# Antibody Fv mutations against PqqD

The target was coenzyme PQQ synthesis protein D (PqqD) from Actinokineospora.

Target sequence: MSVSLRAEVSMATSALGAVLLDERTGKYWQLNRSGKQVLETLLAGGTLPDVVAAVTSVYRADPDTVAADAEDLVAHLLSSGLITR

Starting Fv, numbered sequentially along each chain: VH: EVQLQESGPSLVKPSQTLSLTCSVTGDSVTSEDWSWIRKFPGNKLEYMGYISYDGSTYYHPSLKSRISITRDTSKNQYYLQLNSVTTEDTATYYCASGGLDVWGAGTTVTVSS VL: DIVLTQSPATLSVTPGDSVSLSCRASQSVYKNLHWYQQKSHESPRLLIKYASFLLSGIPSRFSGSGSGTDFTLSINSVETEDFGMYFCQQSKSDPWTFGGGTKLEIK

The two are predicted to dock like this:
Amino acid sequence: MSVSLRAEVSMATSALGAVLLDERTGKYWQLNRSGKQVLETLLAGGTLPDVVAAVTSVYRADPDTVAADAEDLVAHLLSSGLITR
Amino acid sequence: EVQLQESGPSLVKPSQTLSLTCSVTGDSVTSEDWSWIRKFPGNKLEYMGYISYDGSTYYHPSLKSRISITRDTSKNQYYLQLNSVTTEDTATYYCASGGLDVWGAGTTVTVSS
Amino acid sequence: DIVLTQSPATLSVTPGDSVSLSCRASQSVYKNLHWYQQKSHESPRLLIKYASFLLSGIPSRFSGSGSGTDFTLSINSVETEDFGMYFCQQSKSDPWTFGGGTKLEIK
């Protein structure tokens, strides 16, 4: 699943996660550490398997849960107008 | 990239406590889960346990009464302590990332009189 | 504990041969099976995650297959640097466990 930030959206990162700013509206969206990792992997051109591999390399997490949460995050960011396919 | 390096004694006497350090570079010890694994003579690998990013721990049931895994965030290190060792604890000890993607070089520990 | 049984214990081959290494689990681990290579005097190196996901930087002659209880690591056209020990590891249930290993050696 290939995604990009929309042109009006910026992303600021830290060790604790990320913040997406929609510059058209001034609205902020906050991602925790795992959400940041999911989004960064996808923005780099990764696939859902790449996301699962990346998250499970650092955390002992259930791969099916990681995949489902990643899909939910993408769906939410698409519907909020923050990313595009 | 994350790098891991074990350090500690190479020789420990029976009944003593084995203490090992894993030095983490390239990421914060609080950003990930971290594991200890050992390899016995004869190529048998055993997953010993981990410390989670939030400081909670898991220990292999056969080691639960003797093992402790801790960390020091200011030194960016995590530790293995194995109490009351016997010659059967002779092994090469590895630290590794939570998913076992990245391993340290390993340190060989002999338990002998 | 989930027992992983690797076969054969030793596999003697000539460079250029294609080989398959088996790992069988005592109960289903679904796809939660991973493959490692360990050469003499080195630490283990992860090759394959989740039965078939080839890690970045691992040569494409390596591949993995299987699910449930029966898993295979395949090496197409073995190269001299491939000789060493191979281990499978399951992450379905605690405690995580490893197979006894297969030694890949030159004939």
């Amino acid at each position: 699943m290939s995604v990009s930030l929309r042109a009006e959206v910026s992303m600021a990162t830290s060790a604790l996660g990320a913040v997406l700013l929609d510059e058209r509206t001034g609205k902020y969206w906050q991602l925790n550490r795992s959400g940041k990792q999911v989004l960064e992997t996808l923005l780099a051109g990764g696939t859902l398997p790449d996301v699962v591999a990346a998250v499970t390399s650092v955390y002992r997490a259930d791969p099916d849960t990681v995949a489902a949460d990643a899909e939910d995050l993408v769906a939410h960011l698409l519907s909020s107008g923050l990313i595009t396919r | 990239e994350v790098q891991l390096q074990e350090s500690g004694p190479s020789l420990v006497k029976p009944s003593q406590t084995l203490s090992l350090t894993c030095s983490v570079t390239g990421d914060s010890v609080t950003s990930e889960d971290w594991s200890w694994i050992r390899k016995f003579p004869g190529n048998k690998l055993e997953y010993m346990g981990y410390i989670s990013y939030d400081g909670s721990t898991y220990y292999h049931p056969s080691l639960k009464s003797r093992i402790s895994i801790t960390r020091d965030t200011s030194k960016n290190q995590y530790y293995l302590q194995l109490n009351s060792v016997t010659t059967e604890d002779t092994a090469t000890y590895y630290c590794a990332s939570g998913g076992l993607d990245v391993w340290g070089a390993g340190t060989t520990v002999t338990v002998s009189s | 504990d989930i027992v992983l049984t690797q076969s054969p214990a030793t596999l003697s081959v000539t460079p250029g041969d294609s080989v398959s290494l088996s790992c069988r689990a005592s109960q289903s681990v679904y796809k939660n099976l991973h493959w490692y290579q360990q050469k003499s005097h080195e630490s283990p190196r992860l090759l394959i995650k989740y039965a078939s996901f080839l890690l970045s930087g691992i040569p494409s002659r390596f591949s993995g297959s299987g699910s449930g209880t029966d898993f295979t690591l395949s090496i197409n056209s073995v190269e001299t640097e491939d000789f060493g020990m191979y281990f499978c590891q399951q992450s379905k249930s605690d405690p995580w466990t490893f197979g006894g290993g297969t030694k890949l050696e030159i004939k």

All structures and outcomes here are unverified model predictions, not measurements.

## The heavy-chain loops and target Ser57 to Arg60

The first candidate was heavy-chain p.Asp33Ser/p.Gly99Ala. Asp33 had hydrogen-bonded to the backbone of target Val58 and Arg60 and packed against Tyr59, while Gly99 shared a backbone hydrogen bond with target Ser57. The pair tended to worsen predicted binding sharply. No reliable pose emerged, and either mutation could have disturbed this backbone pairing.

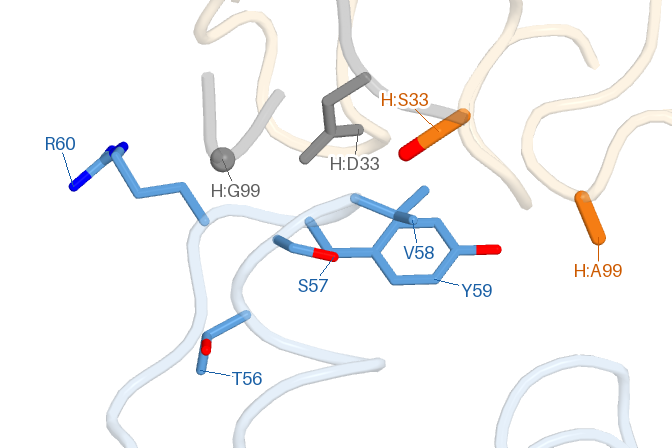
Heavy-chain p.Asp33Ser/p.Gly99Ala beside target Thr56 to Arg60, with old side chains gray, new ones orange and target residues blue. These views use one predicted model apiece and draw its polar contacts as dashes; the text follows the consensus of the predictions, so the two can differ.

Next came heavy-chain p.Tyr53Val/light-chain p.Trp96Arg, replacing rings that rested on target Tyr59 and Arg60, respectively. For this variant, binding probably deteriorated greatly. Its placement was uncertain, but valine offers less surface, and the new arginine may have repelled Arg60.

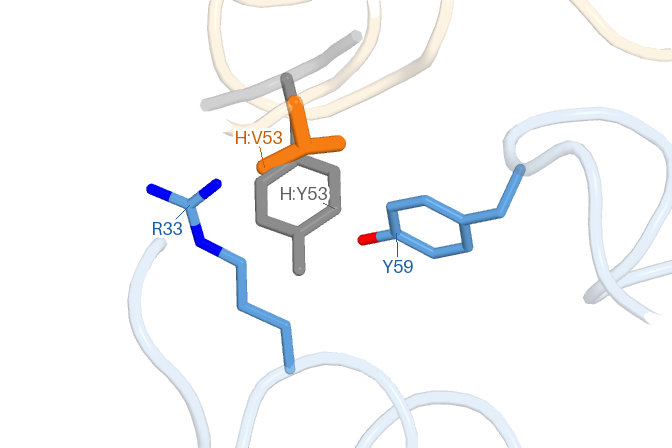
Heavy-chain p.Tyr53Val overlaid on the baseline pose, near target Arg33 and Tyr59.

Heavy-chain p.Asp33Asn/p.Gly99Arg revisited the residues that gripped the target backbone at Ser57, Val58 and Arg60. This variant was predicted to bind much worse, with no dependable pose. Lost charge near target Arg60 or crowding at heavy-chain position 99 could explain it.

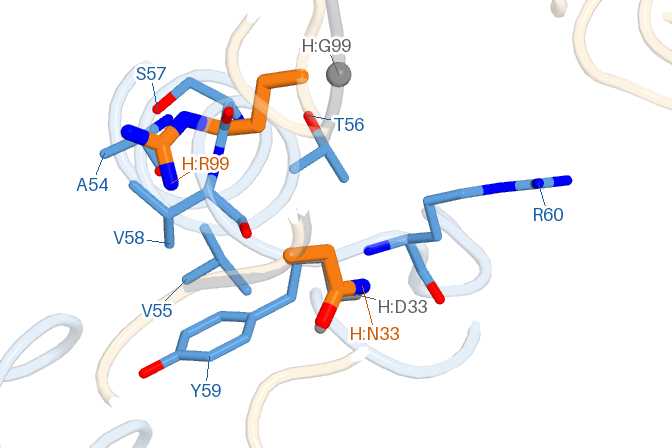
Heavy-chain p.Asp33Asn/p.Gly99Arg overlaid on the baseline pose, along target Ala54 to Arg60.

Heavy-chain p.Ser97Gln/p.Gly98His altered CDR-H3, where Ser97 hydrogen-bonded to the target's Ser57 backbone and Gly98 grazed Ser57, Val58 and Arg60. With both mutations, the modelled binder held the target far less firmly and found no clear position. The loop may have lacked room for the added bulk.

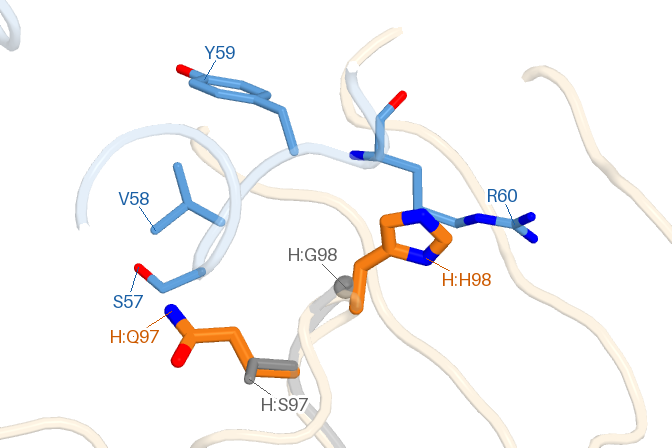
Heavy-chain p.Ser97Gln/p.Gly98His overlaid on the baseline pose, beside target Ser57 to Arg60.

Heavy-chain p.Gly98Asp changed that lightly touching glycine alone. It tended to weaken predicted binding severely, leaving the pose unresolved. Glycine's small size or backbone freedom apparently mattered more than its contacts suggested.

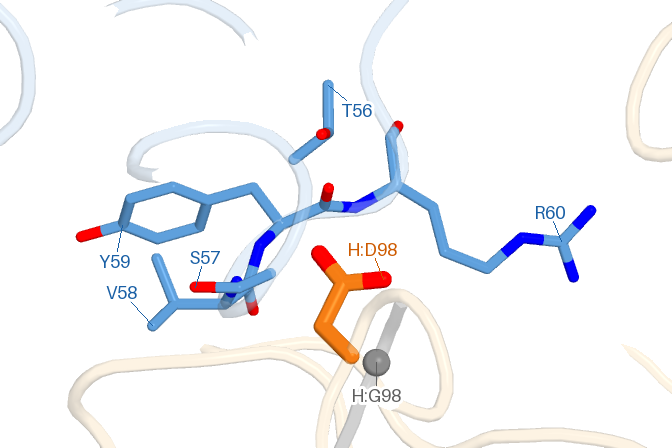
Heavy-chain p.Gly98Asp overlaid on the baseline pose, beside target Thr56 to Arg60.

In CDR-H2, heavy-chain p.Tyr53Arg/p.Tyr58Trp replaced one tyrosine lying against target Tyr59 and another that brushed Arg60. Binding probably deteriorated substantially, and the complex could not be placed reliably. As with valine, losing the ring at heavy-chain position 53 was a plausible but unisolated cause.

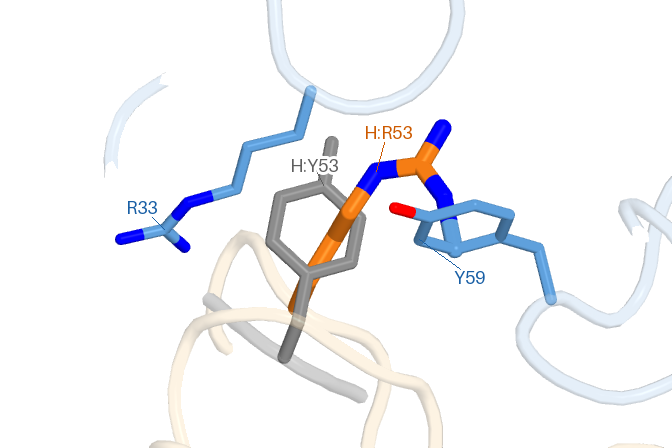
Heavy-chain p.Tyr53Arg near target Arg33 and Tyr59.

Heavy-chain p.Tyr58Pro/p.Gly99Tyr changed the tyrosine skimming target Arg60 and the glycine bonded to target Ser57. The variant was expected to bind far worse and had no trustworthy pose. Proline may have distorted its strand, or tyrosine overfilled the glycine's space.

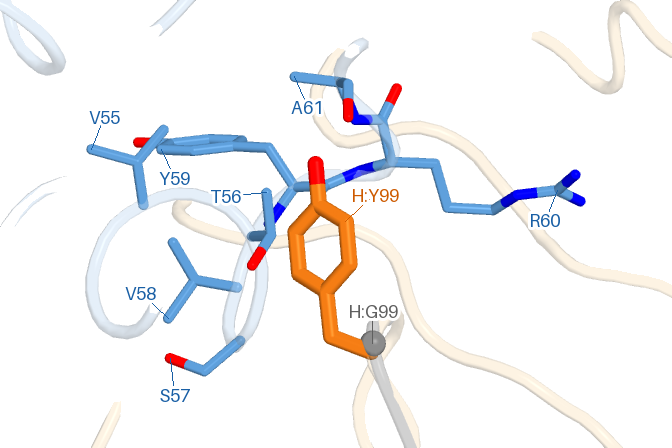
Heavy-chain p.Gly99Tyr overlaid on the baseline pose, along target Val55 to Ala61.

Heavy-chain p.Glu32Ile/light-chain p.Trp96Glu replaced residues packed against target Val58 and Arg60, respectively. In the model, this binder held the target much less firmly, without a settled orientation. Possibly an acid could not substitute for tryptophan's broad face, though the isoleucine may also have contributed.

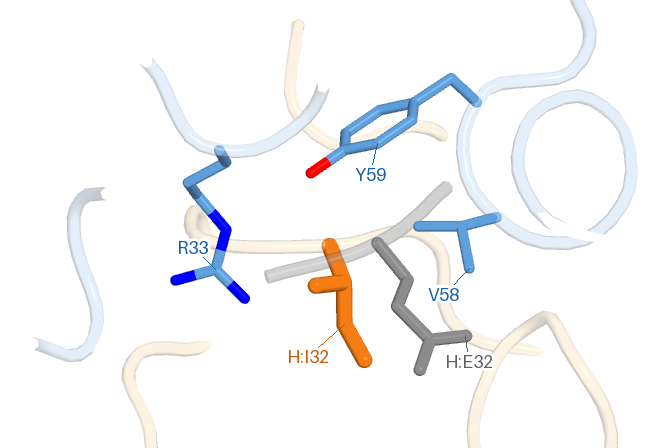
Heavy-chain p.Glu32Ile near target Arg33, Val58 and Tyr59.

Heavy-chain p.Ser97Gln was then tried alone, replacing the serine bonded to the target's Ser57 backbone. It tended to improve predicted binding and became the baseline. Gln97 only grazed target Ser57 and Val58, and heavy-chain Tyr47 stopped packing against Arg60, so the contacts did not explain the gain. The result did implicate heavy-chain His98 in the earlier pair's decline.

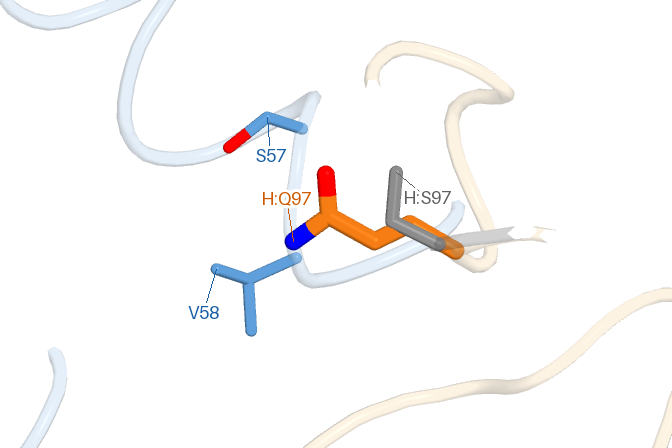
Heavy-chain p.Ser97Gln beside target Ser57 and Val58.

## The Arg60 pocket and the flanking helices

Heavy-chain p.Tyr50Arg/light-chain p.Asp94Glu changed two partners of target Arg60: a ring packed against it and an acid salt-bridged to it. For this variant, binding probably fell steeply, and no credible pose was found. Ring loss, charge repulsion or the longer acid could each have spoiled the pocket.

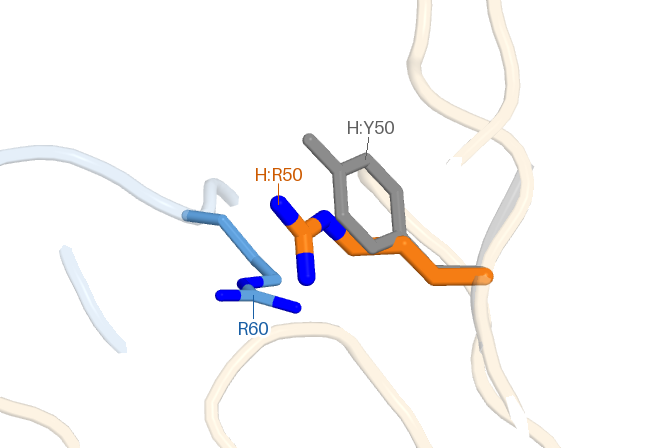
Heavy-chain p.Tyr50Arg overlaid on the baseline pose, beside target Arg60.

Heavy-chain p.Asp101Phe/light-chain p.Tyr50Arg came next. Asp101 had rested on target Ser57, while light-chain Tyr50 covered target Val52, Thr56 and Pro63 and hydrogen-bonded to Thr56. The variant was predicted to bind much worse, with its placement in doubt. Arginine may have suited that largely nonpolar patch poorly, or phenylalanine crowded Ser57.

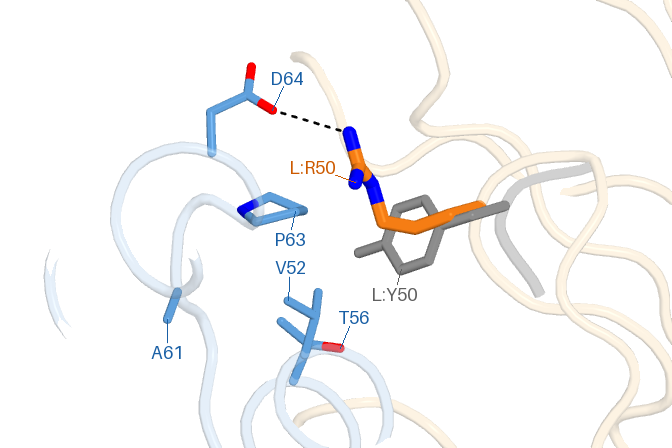
Light-chain p.Tyr50Arg near target Val52, Thr56 and Pro63.

Heavy-chain p.Tyr50Met/light-chain p.Asp94Ser again replaced the ring and salt-bridging acid around target Arg60. With these mutations, the modelled hold was far weaker and the pose undefined. The pair probably left Arg60 short of both aromatic and charged support.

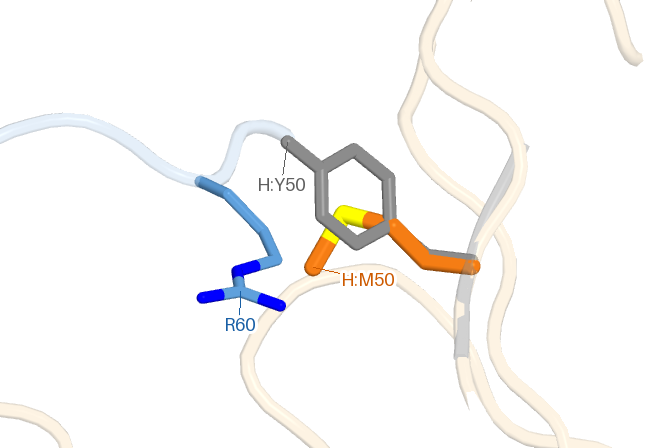
Heavy-chain p.Tyr50Met overlaid on the baseline pose, beside target Arg60.

Heavy-chain p.Ser31Glu/light-chain p.Phe53Tyr touched opposite edges of the site. Ser31 had made a backbone hydrogen bond with target Tyr59, and Phe53 lay on target Pro49, Asp50 and Ala53. The pair tended to improve predicted binding and joined the baseline. Both positions kept their contacts. Glu31 added packing, a backbone hydrogen bond and a salt bridge with target Arg33, while the new hydroxyl bonded to target Asp50. Either polar addition could have helped.

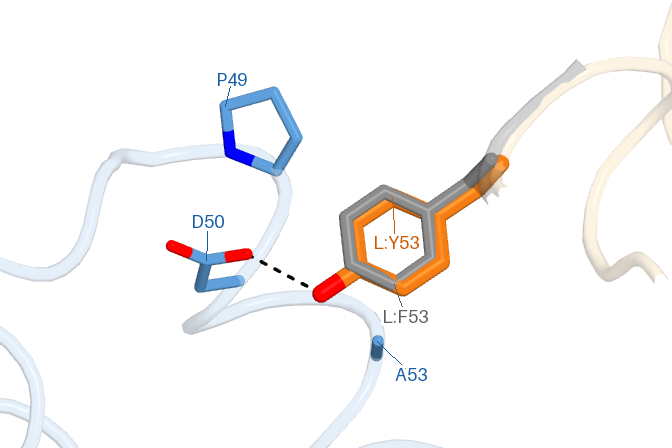
Light-chain p.Phe53Tyr against target Pro49, Asp50 and Ala53.

Heavy-chain p.Tyr50Glu put an acid in place of the ring against target Arg60. Binding probably deteriorated greatly. Glu50 packed against Arg60 and formed a salt bridge, but heavy-chain Tyr47 lost its hydrogen bond to Arg60, and heavy-chain Asp27 its salt bridge to target Arg33. Together with the arginine and methionine candidates, this suggested that the ring mattered more than complementary charge.

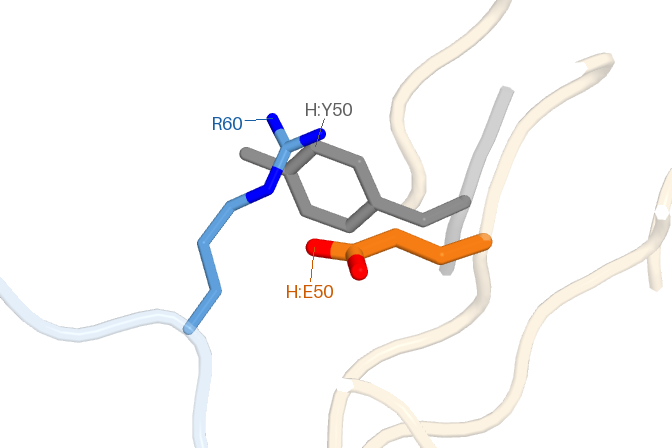
Heavy-chain p.Tyr50Glu beside target Arg60.

## Around target Val58, Tyr59 and Asp62

Heavy-chain p.Tyr53Gln/p.Gly98Phe replaced the ring on target Tyr59 and the glycine skimming Ser57, Val58 and Arg60. The variant was expected to bind far worse and yielded no convincing pose. Lost aromatic packing and a crowded CDR-H3 were both plausible causes.

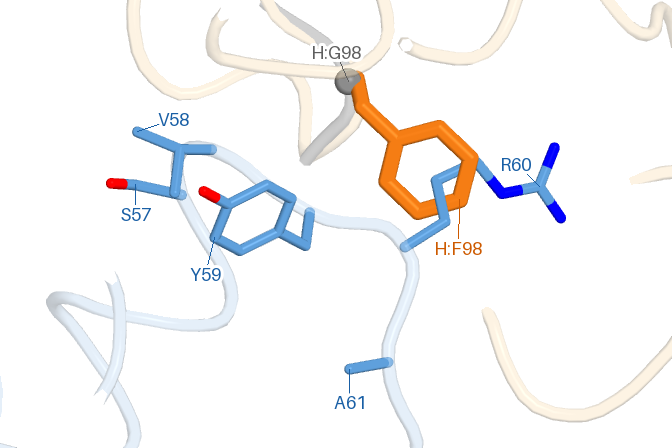
Heavy-chain p.Gly98Phe overlaid on the baseline pose, beside target Ser57 to Ala61.

In heavy-chain p.Glu32Leu/light-chain p.Asn32Lys, the outgoing glutamate had packed against target Val58, and the asparagine had just reached target Pro63. With this pair, the modelled binder held the target more firmly, making it the baseline. Leu32 packed against target Arg33, Val58 and Tyr59, while Lys32 lay on Pro63 and salt-bridged to Asp62. Heavy-chain Glu31 traded its Arg33 packing and salt bridge for contact with target Leu16, and heavy-chain Asp33 and Gln97 gained packing on Arg60 and Ser57, respectively. Broader nonpolar contact, the new charge pair or both probably contributed.

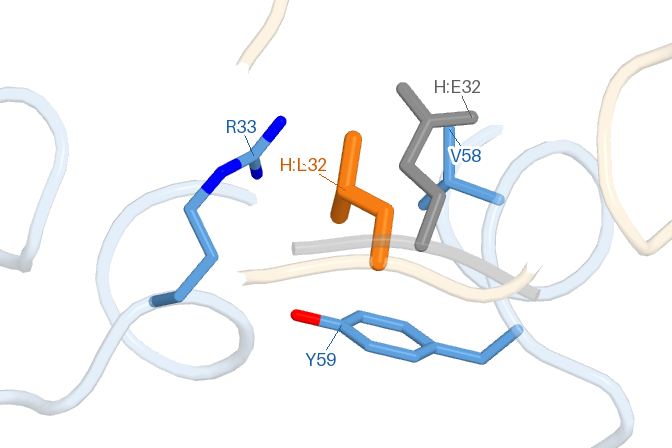
Heavy-chain p.Glu32Leu among target Arg33, Val58 and Tyr59.

Heavy-chain p.Leu32Pro/light-chain p.Asp94Leu replaced the leucine spanning target Arg33, Val58 and Tyr59 and the acid paired with Arg60. This tended to worsen predicted binding markedly. Pro32 reached only Val58, Leu94 scarcely met Arg60, and heavy-chain Glu31 lost its backbone bond to Tyr59. New polar contacts elsewhere apparently could not offset the lost packing and salt bridge.

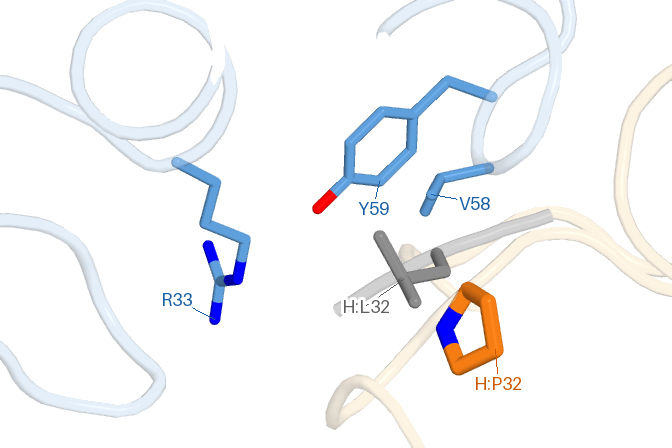
Heavy-chain p.Leu32Pro near target Arg33, Val58 and Tyr59.

Heavy-chain p.Gly99Pro changed the glycine whose backbone bonded to target Ser57. For this variant, binding probably deteriorated greatly. Pro99 packed along target Thr56 to Tyr59, but the hydrogen bond disappeared, consistent with proline's missing amide hydrogen. Since the alanine, arginine and tyrosine candidates also fared badly, any side chain here may hinder close backbone approach.

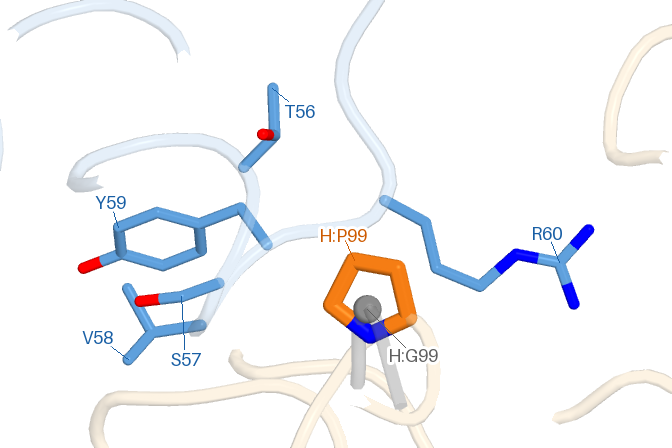
Heavy-chain p.Gly99Pro along target Thr56 to Arg60.

## The resulting interface

The best design carried heavy-chain p.Ser31Glu/p.Glu32Leu/p.Ser97Gln and light-chain p.Asn32Lys/p.Phe53Tyr. It had a confidently modelled interface and was predicted to bind far better than the starting Fv.

Final sequence: VH: EVQLQESGPSLVKPSQTLSLTCSVTGDSVTELDWSWIRKFPGNKLEYMGYISYDGSTYYHPSLKSRISITRDTSKNQYYLQLNSVTTEDTATYYCAQGGLDVWGAGTTVTVSS VL: DIVLTQSPATLSVTPGDSVSLSCRASQSVYKKLHWYQQKSHESPRLLIKYASYLLSGIPSRFSGSGSGTDFTLSINSVETEDFGMYFCQQSKSDPWTFGGGTKLEIK

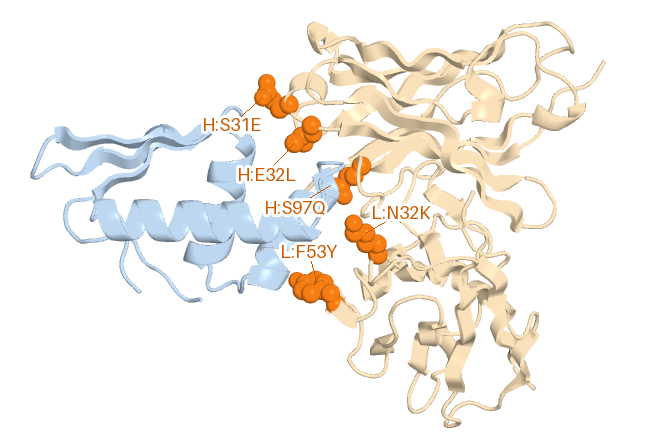
The final complex, with the target pale blue, the binder pale orange and side chains differing from the start as orange spheres.

The predictions favored a conserved core around target Ser57 to Arg60. Heavy-chain Asp33 and Gly99 bonded to that backbone, with glycine also preferred at position 98 and glutamine over serine at 97. Target Arg60 was best served by the rings of heavy-chain Tyr50 and light-chain Trp96, a hydrogen bond from heavy-chain Tyr47 and the charge of light-chain Asp94. Target Val58 and Tyr59 suited nonpolar cover from heavy-chain Leu32, with heavy-chain Tyr53 also on Tyr59.

At the edges, the favored design placed acids at heavy-chain positions 27 and 31 near target Arg33, and light-chain Lys32 against Asp62. Light-chain Lys49, Tyr50 and Tyr53 covered the target helix, hydrogen-bonding to Thr56 and Asp50. Many of these preferences came from paired mutations, so individual contributions remained uncertain. The predictions argued against adding side chains at the CDR-H3 glycines, introducing proline at the interface, or trading the rings around Arg60 for charge.